Nanobody mutations against an archaeal nascent polypeptide-associated complex protein

The starting design is a 114-residue nanobody that sits against helices and neighbouring loops near the C-terminal end of its target, an archaeal nascent polypeptide-associated complex protein. The structures and binding effects described here are all computed predictions, with no measurement behind them.

Target sequence: MSKRFAGIKGLSGREALRLMQKMGVGVEELNNVEKVEIKMGPRKIIIENPKVAAIKLQGQIMYQITGGEIKEEEEKLEEQKETVLEEDVKLVAEQAGVSLEEARKALETSGGDLAQAILSLKEKK

Starting nanobody: DVQLQESGGGLVQAGGSLRLSCAASGSILSMREIGWWRQAPGKEREFVARINYGVGPRLADSVKGRFTISIDSAENTLALQMNRLKPEDTAVYYCFAVRRALYWGQGTQVTVSS

This is the structural model for those sequences.
């Protein structure tokens, strides 16, 4: 083993796929993939316009993702909902000592902010 | 009961950056709402940013594009990344959380010099 494995350094993703196909590994290139998202709790990786291949080996499926533009974002716990949730209305009403209708209006005024709604109702006293 | 402890405040020149952290005694992901308010000397408390289970994240207009709010679930902390700081950002910053009630941290001082 006196020389380096030069082929490893120069092997592109496309060339690796061809080698796997020649070794009898099931390979399918997925066409027109616009985006791959990998969600890791509140974080996610977004890869736009990647090349994706499905590799089937011994009853398992693996996906090879190459190229594309990579972005990393932190995802919020909740995306988008109506402005108020009934559970939140009940919480605000209990915390502020007001009716459900008063709590709902405060939440709507605050844009769904629980702390702001509670504080605004307590300040009216 | 939820206990909240802020850290990361300090003195910074205008245009600089700071990162605030808030450690919680309970799981941050169990909170209905968690975020930041601030109070400048002689002024009323002012909303800064929050993450809410029901309606998603929101930042005050005065900090949009400069501040980012996030949760580090592995460290169980809430963070506020503050970039391009201005003297008017000078305030005590309070972490808050809503679970069964509204809870507040003790606050951390941020001072932005000209």
């Amino acid at each position: 083993m006196s020389k380096r494995f030069a082929g490893i350094k120069g092997l592109s993703g496309r060339e690796a796929l061809r080698l796997m196909q020649k070794m009898g590994v099931g390979v399918e290139e997925l066409n027109n993939v616009e985006k791959v998202e990998i969600k890791m709790g509140p974080r996610k990786i977004i890869i736009e316009n990647p090349k994706v291949a499905a590799i089937k080996l011994q009853g398992q499926i693996m996906y090879q993702i190459t190229g594309g533009e990579i972005k990393e974002e932190e995802e919020k716990l909740e995306e988008q909902k109506e402005t108020v949730l009934e559970e939140d209305v009940k919480l605000v009403a209990e915390q502020a000592g007001v009716s459900l209708e008063e709590a709902r209006k405060a939440l709507e005024t605050s844009g769904g902010d629980l702390a702001q709604a509670i504080l605004s109702l307590k300040e009216k006293k | 009961d939820v206990q909240l402890q802020e850290s990361g405040g300090g003195l910074v020149q205008a245009g600089g950056s700071l990162r605030l952290s808030c450690a919680a005694s309970g799981s941050i992901l169990s909170m209905r709402e968690i975020g930041w308010w601030r109070q400048a000397p002689g002024k009323e408390r002012e909303f800064v940013a929050r993450i809410n289970y029901g309606v998603g994240p929101r930042l005050a207009d005065s900090v949009k594009g400069r501040f980012t709010i996030s949760i580090d679930s592995a460290e169980n902390t809430l963070a506020l990344q503050m970039n391009r700081l201005k003297p008017e950002d000078t305030a005590v910053y309070y972490c808050f959380a809503v679970r069964r009630a509204l809870y507040w941290g003790q606050g951390t001082q941020v001072t932005v010099s000209s």

Residues are numbered sequentially along each chain, without an antibody numbering scheme. In the binder's CDR1, R32 forms salt bridges with target E87 and D88, while E33 hydrogen-bonds to the backbone of target L114 and A115. R50 and R58 in CDR2 pair with target D113. The binder's W37, F96, V98, L102 and W104 cover a largely nonpolar helical patch that includes target L91, L114, A115 and L119. Each trial mutates the parent sequence, meaning the best design so far, and is compared with it.

Trial 1. Q: What do R50K and N52H, both in CDR2, do together? A: The pair comes out behind in the prediction and is dropped. In the parent, R50 forms a salt bridge with target D113 and N52 hydrogen-bonds to the backbone of target G112. The mutant cannot be placed reliably. Lysine keeps the charge but lacks arginine's broad hydrogen-bonding head, which may matter, though either mutation could be responsible.

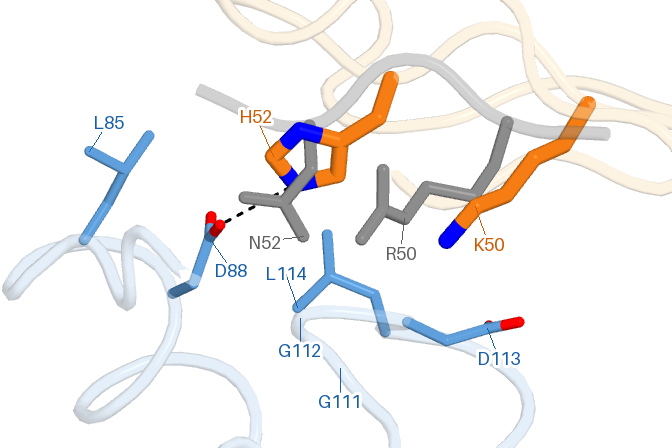
R50K and N52H near target D88, G112, D113 and L114, with old side chains gray, new ones orange and target residues blue. Dashes in these pictures mark polar contacts in a single prediction; some don't hold up in repeat predictions, and the text doesn't count them.

Trial 2. Q: How does N52T fare? A: It comes out behind in the prediction, so the parent stands. No dependable binding position emerges. Threonine is short and branched, and perhaps can neither reach the target's G112 backbone as asparagine does nor find another partner.

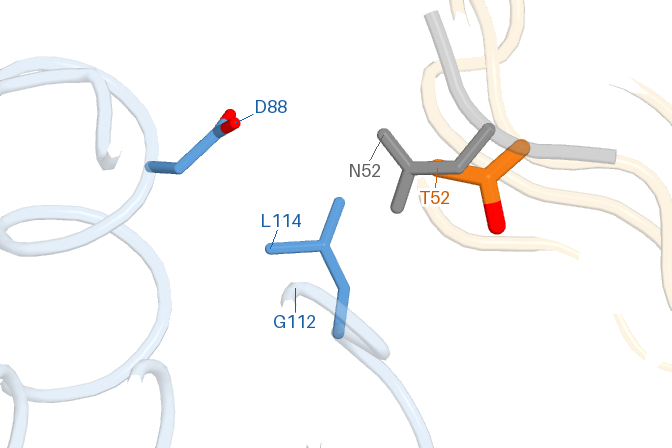
N52T with target D88, G112 and L114.

Trial 3. Q: What happens when N52H is paired with L29S in CDR1? A: The prediction puts this pair ahead, and it becomes the parent sequence. H52 gives up the bond to target G112, instead hydrogen-bonding to target D88 and resting against L114. Binder R32 gains a bond to the target's E87 backbone. Position 29 has no lasting contact either way, so histidine, a polar ring suited to both an acid and a leucine, is the likelier contributor, though it is not tested alone.

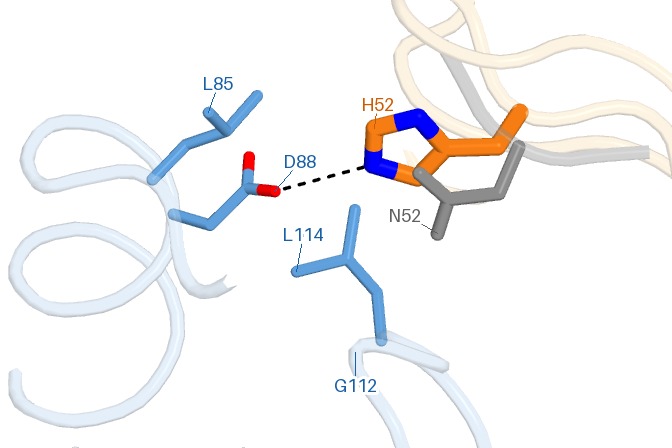
N52H with target L85, D88, G112 and L114.

Trial 4. Q: What follows from G54R in CDR2 with R100G in CDR3? A: They come out ahead in the prediction, and both are carried forward. Where G54 had no stable contact, R54 lies along target L85 and forms a salt bridge with E87. Binder Y53 also settles against that glutamate. G100 loses the backbone hydrogen bond to target Q95 and only grazes it and L91, while binder L102 leaves target I118. The new charge pair plausibly outweighs these losses, but the mutations cannot be credited separately.

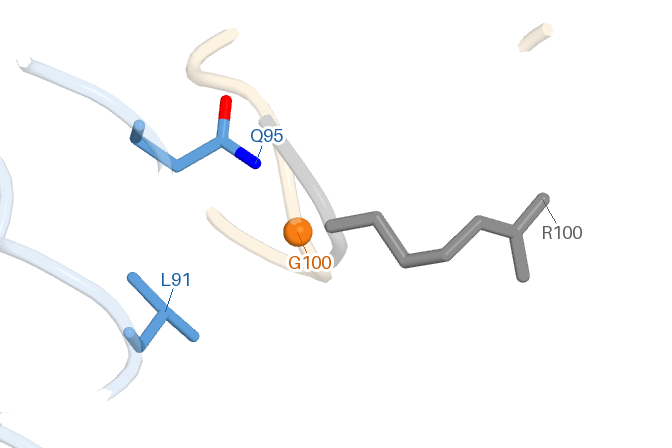
R100G with target L91 and Q95.

Trial 5. Q: Does G100N change the picture? A: The prediction has it about level with the parent, which is kept. N100 restores the backbone hydrogen bond to target Q95, but binder V98 loses contact with target L91. The two changes may offset each other, or both may be minor.

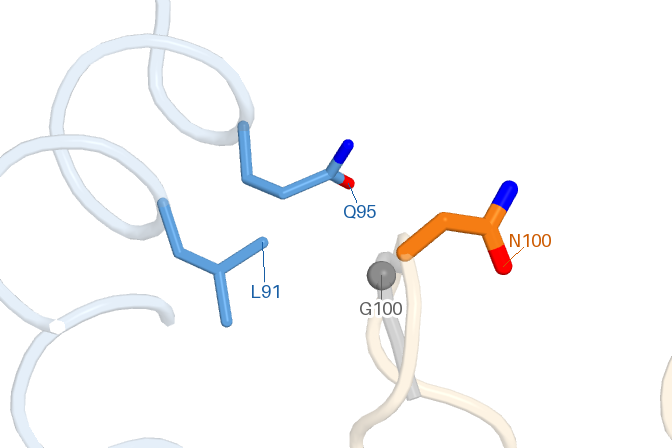
G100N with target L91 and Q95.

Trial 6. Q: What does V98I do in CDR3? A: It comes out roughly even in the prediction and is not adopted. Isoleucine meets the same target residues as valine, L91, L114 and A115, while binder L102 slips off A115. The extra carbon seems to fit without adding anything useful.

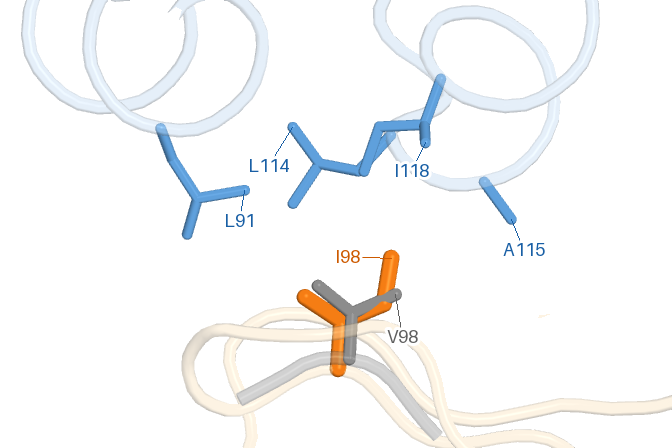
V98I with target L91, L114, A115 and I118.

Trial 7. Q: How does F96N, at the base of CDR3, compare? A: The predicted result is essentially a tie, leaving the parent in place. The phenylalanine ring lies against target A115, which the smaller, polar asparagine merely brushes. That contact apparently contributes little.

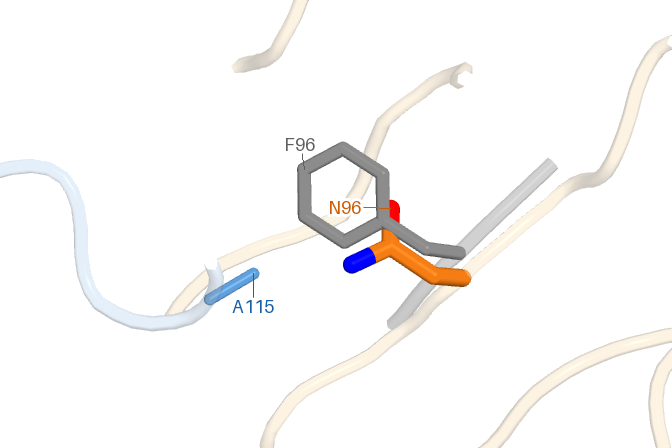
F96N with target A115.

Trial 8. Q: What is the effect of V55L in CDR2? A: This mutation comes out ahead in the prediction and joins the parent sequence. V55 makes no consistent contact, whereas L55 rests on T83 in a target loop. Leucine's extra reach probably extends the interface, and here the gain belongs to a single mutation.

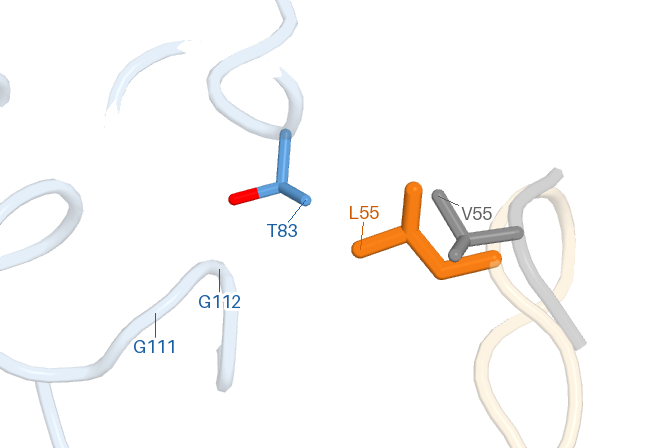
V55L with target T83, G111 and G112.

Trial 9. Q: What about F96L and G100S together in CDR3? A: They finish about level in the prediction, and neither is kept. L96 maintains contact with target A115, and S100 makes the backbone hydrogen bond to target Q95. Binder W37 gains contact with target A115, and binder L102 with target I118. These additions bring no clear predicted benefit, and the contacts alone do not say why.

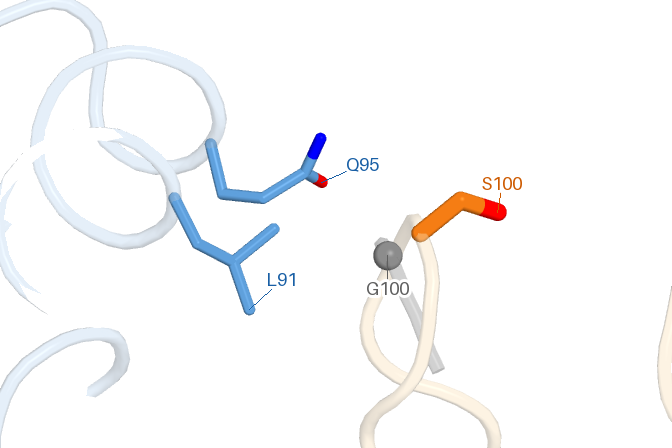
G100S with target L91 and Q95.

Trial 10. Q: Where does the reversion S29L with Y53K in CDR2 land? A: It lands about even with the parent in the prediction, so nothing changes. Position 29 still has no lasting contact. Y53 lies against target L85, E87 and D88 and hydrogen-bonds to the acids; K53 keeps none of this, and binder R54 loses its salt bridge. However, binder R32 trades its bond to the target's E87 backbone for a salt bridge with that residue and shifts from target L91 to L114, while binder G100 bonds to target Q95. This rearrangement may compensate.

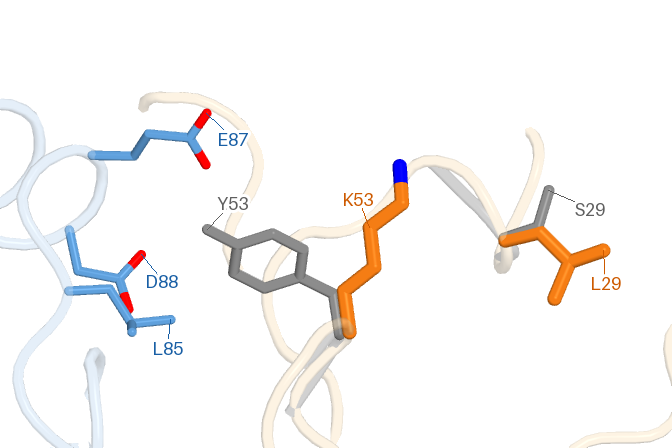
Y53K and S29L with target L85, E87 and D88.

Trial 11. Q: How do R32K in CDR1 and L55I in CDR2 perform? A: The prediction places them behind, and they are discarded. I55 still touches target T83. K32 stays against target L91 and forms a salt bridge with E87, but lacks arginine's bridge to D88 and its bond to the E87 backbone. Arginine's ability to engage neighbouring groups at once is a likely explanation, although L55I may contribute.

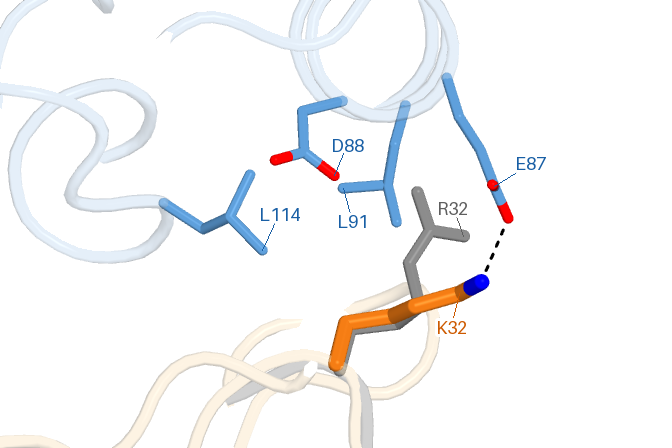
R32K with target E87, D88, L91 and L114.

Trial 12. Q: What comes of R50K with L102F in CDR3? A: The pair falls far behind in the prediction and is rejected. In the parent, R50 pairs with target D113, and L102 sits against target A115 and L119. The mutant has no trustworthy placement. A disturbed salt bridge, crowding by the larger ring, or both could be the cause.

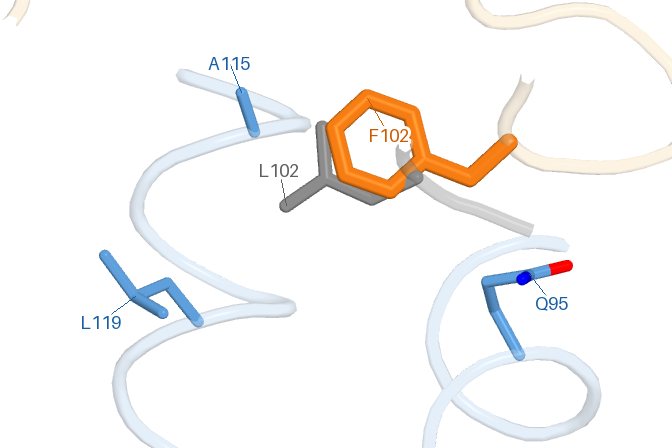
L102F with target Q95, A115 and L119.

Trial 13. Q: What does E33N do in CDR1? A: It comes out far behind in the prediction, and E33 stays. Glutamate here is close to the like-charged target D113, yet touches D113 and L114 and hydrogen-bonds to the target's L114 and A115 backbone. With asparagine, the complex cannot be modelled with confidence. Backbone NH groups at the start of a helix welcome a negative charge, so the shorter, neutral side chain probably loses more than it gains by easing repulsion.

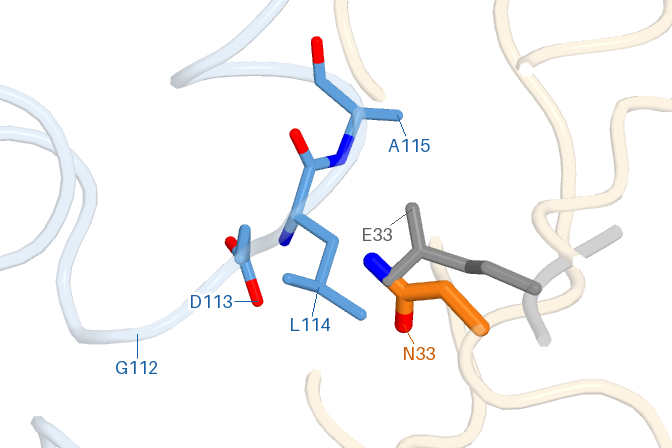
E33N with target G112, D113, L114 and A115.

Trial 14. Q: How does the binder respond to R50E and L102D? A: The prediction leaves this variant far behind, and the parent is retained. No reliable arrangement is found. R50E would replace attraction to target D113 with repulsion, while L102D would put a charge against nonpolar target A115 and L119. Either could be costly.

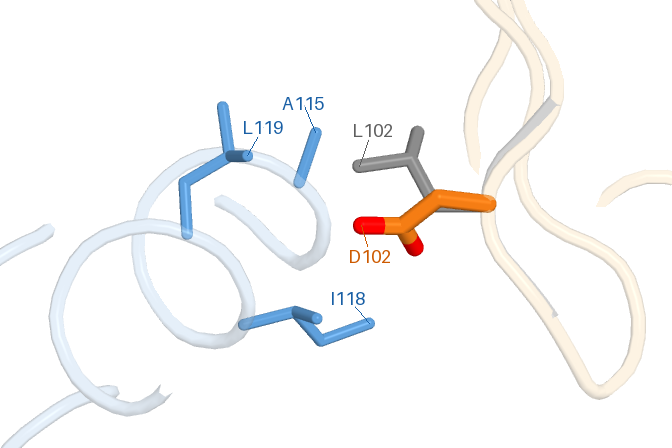
L102D, laid onto the parent's pose, with target A115, I118 and L119.

Trial 15. Q: What results from R54E and L55R in CDR2? A: They come out behind in the prediction and are not carried forward. E54 still lies along target L85, but now faces E87 with a like charge. R55 swaps leucine's nonpolar contact with target T83 for a backbone hydrogen bond. Binder H52 loses target L114 and binder Y53 loses its bond to target E87, although binder R32 and L102 pick up contacts. Charge reversal beside E87 is the most plausible cause, though it is not isolated.

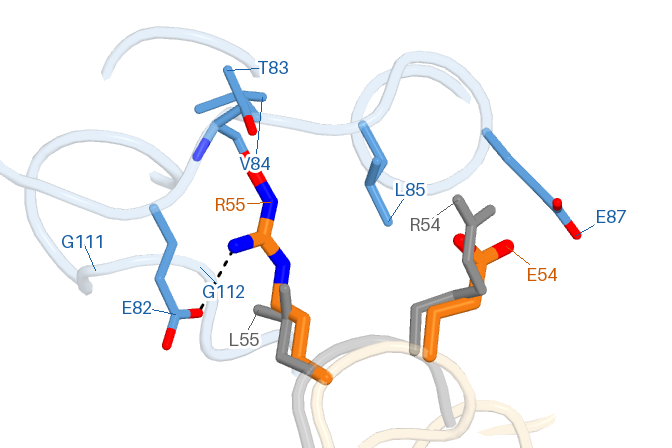
R54E and L55R with target T83, L85, E87 and nearby residues.

Trial 16. Q: What is the outcome of R32S with R50K? A: The pair comes out far behind in the prediction, leaving the parent unchanged. Its position on the target is uncertain. Serine is uncharged and probably too short to replace R32 at target E87, D88 and L91, while K50 alters the partner of target D113. Every variant with R50K has come out behind, but always alongside another mutation.

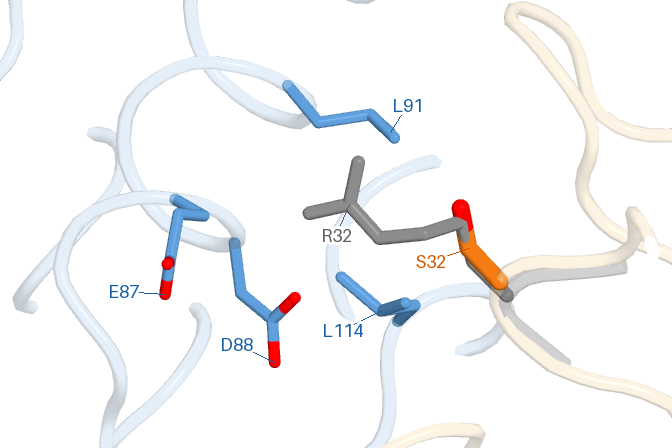
R32S with target E87, D88, L91 and L114.

Trial 17. Q: What difference does F96E make? A: Very little in the prediction: it runs about level, and the parent is kept. E96 only skims target A115, while binder W37 gains contact there and may make up for the ring. As with asparagine and leucine, position 96 appears tolerant.

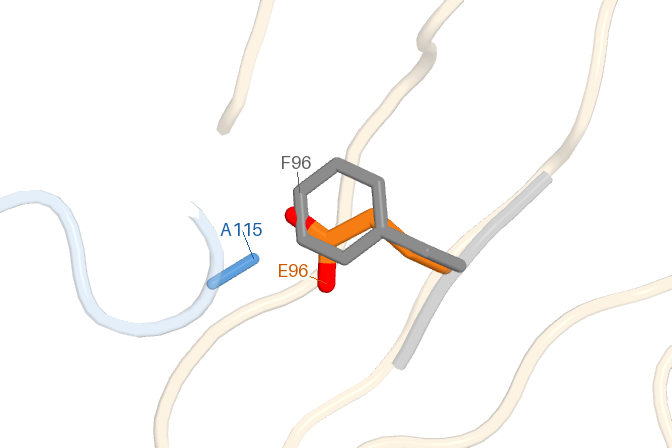
F96E with target A115.

The best design is the one from trial 8, carrying L29S, N52H, G54R, V55L and R100G. It comes out far ahead of the start in the prediction, with moderate confidence in the modelled interface.

Final nanobody: DVQLQESGGGLVQAGGSLRLSCAASGSISSMREIGWWRQAPGKEREFVARIHYRLGPRLADSVKGRFTISIDSAENTLALQMNRLKPEDTAVYYCFAVRGALYWGQGTQVTVSS

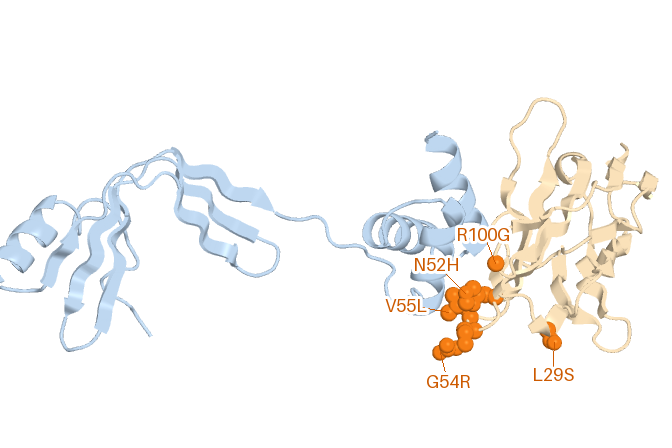
The final complex, with the target pale blue, the binder pale orange and side chains that differ from the start as orange spheres.

The predictions favor a binder that meets this target's acids with arginines: R32 and R54 at target E87 and D88, and R50 and R58 at target D113, although R58 is untested. They also favor glutamate at binder position 33 for the target's L114 and A115 backbone, histidine at 52 between target D88 and L114, and leucine at 55 to reach target T83. Binder W37, V98, L102 and W104 supply nonpolar cover for the helix bearing target A115 and L119. Positions 96 and 100 accept varied side chains, 98 accepts isoleucine, and Y53 appears replaceable despite its contacts.

The clearest changes to avoid are E33N and, judged in the starting design, N52T. Evidence from paired mutations also argues against replacing R32 or R50, even with lysine, placing acids at 50 or 54, and putting a ring or an acid at 102.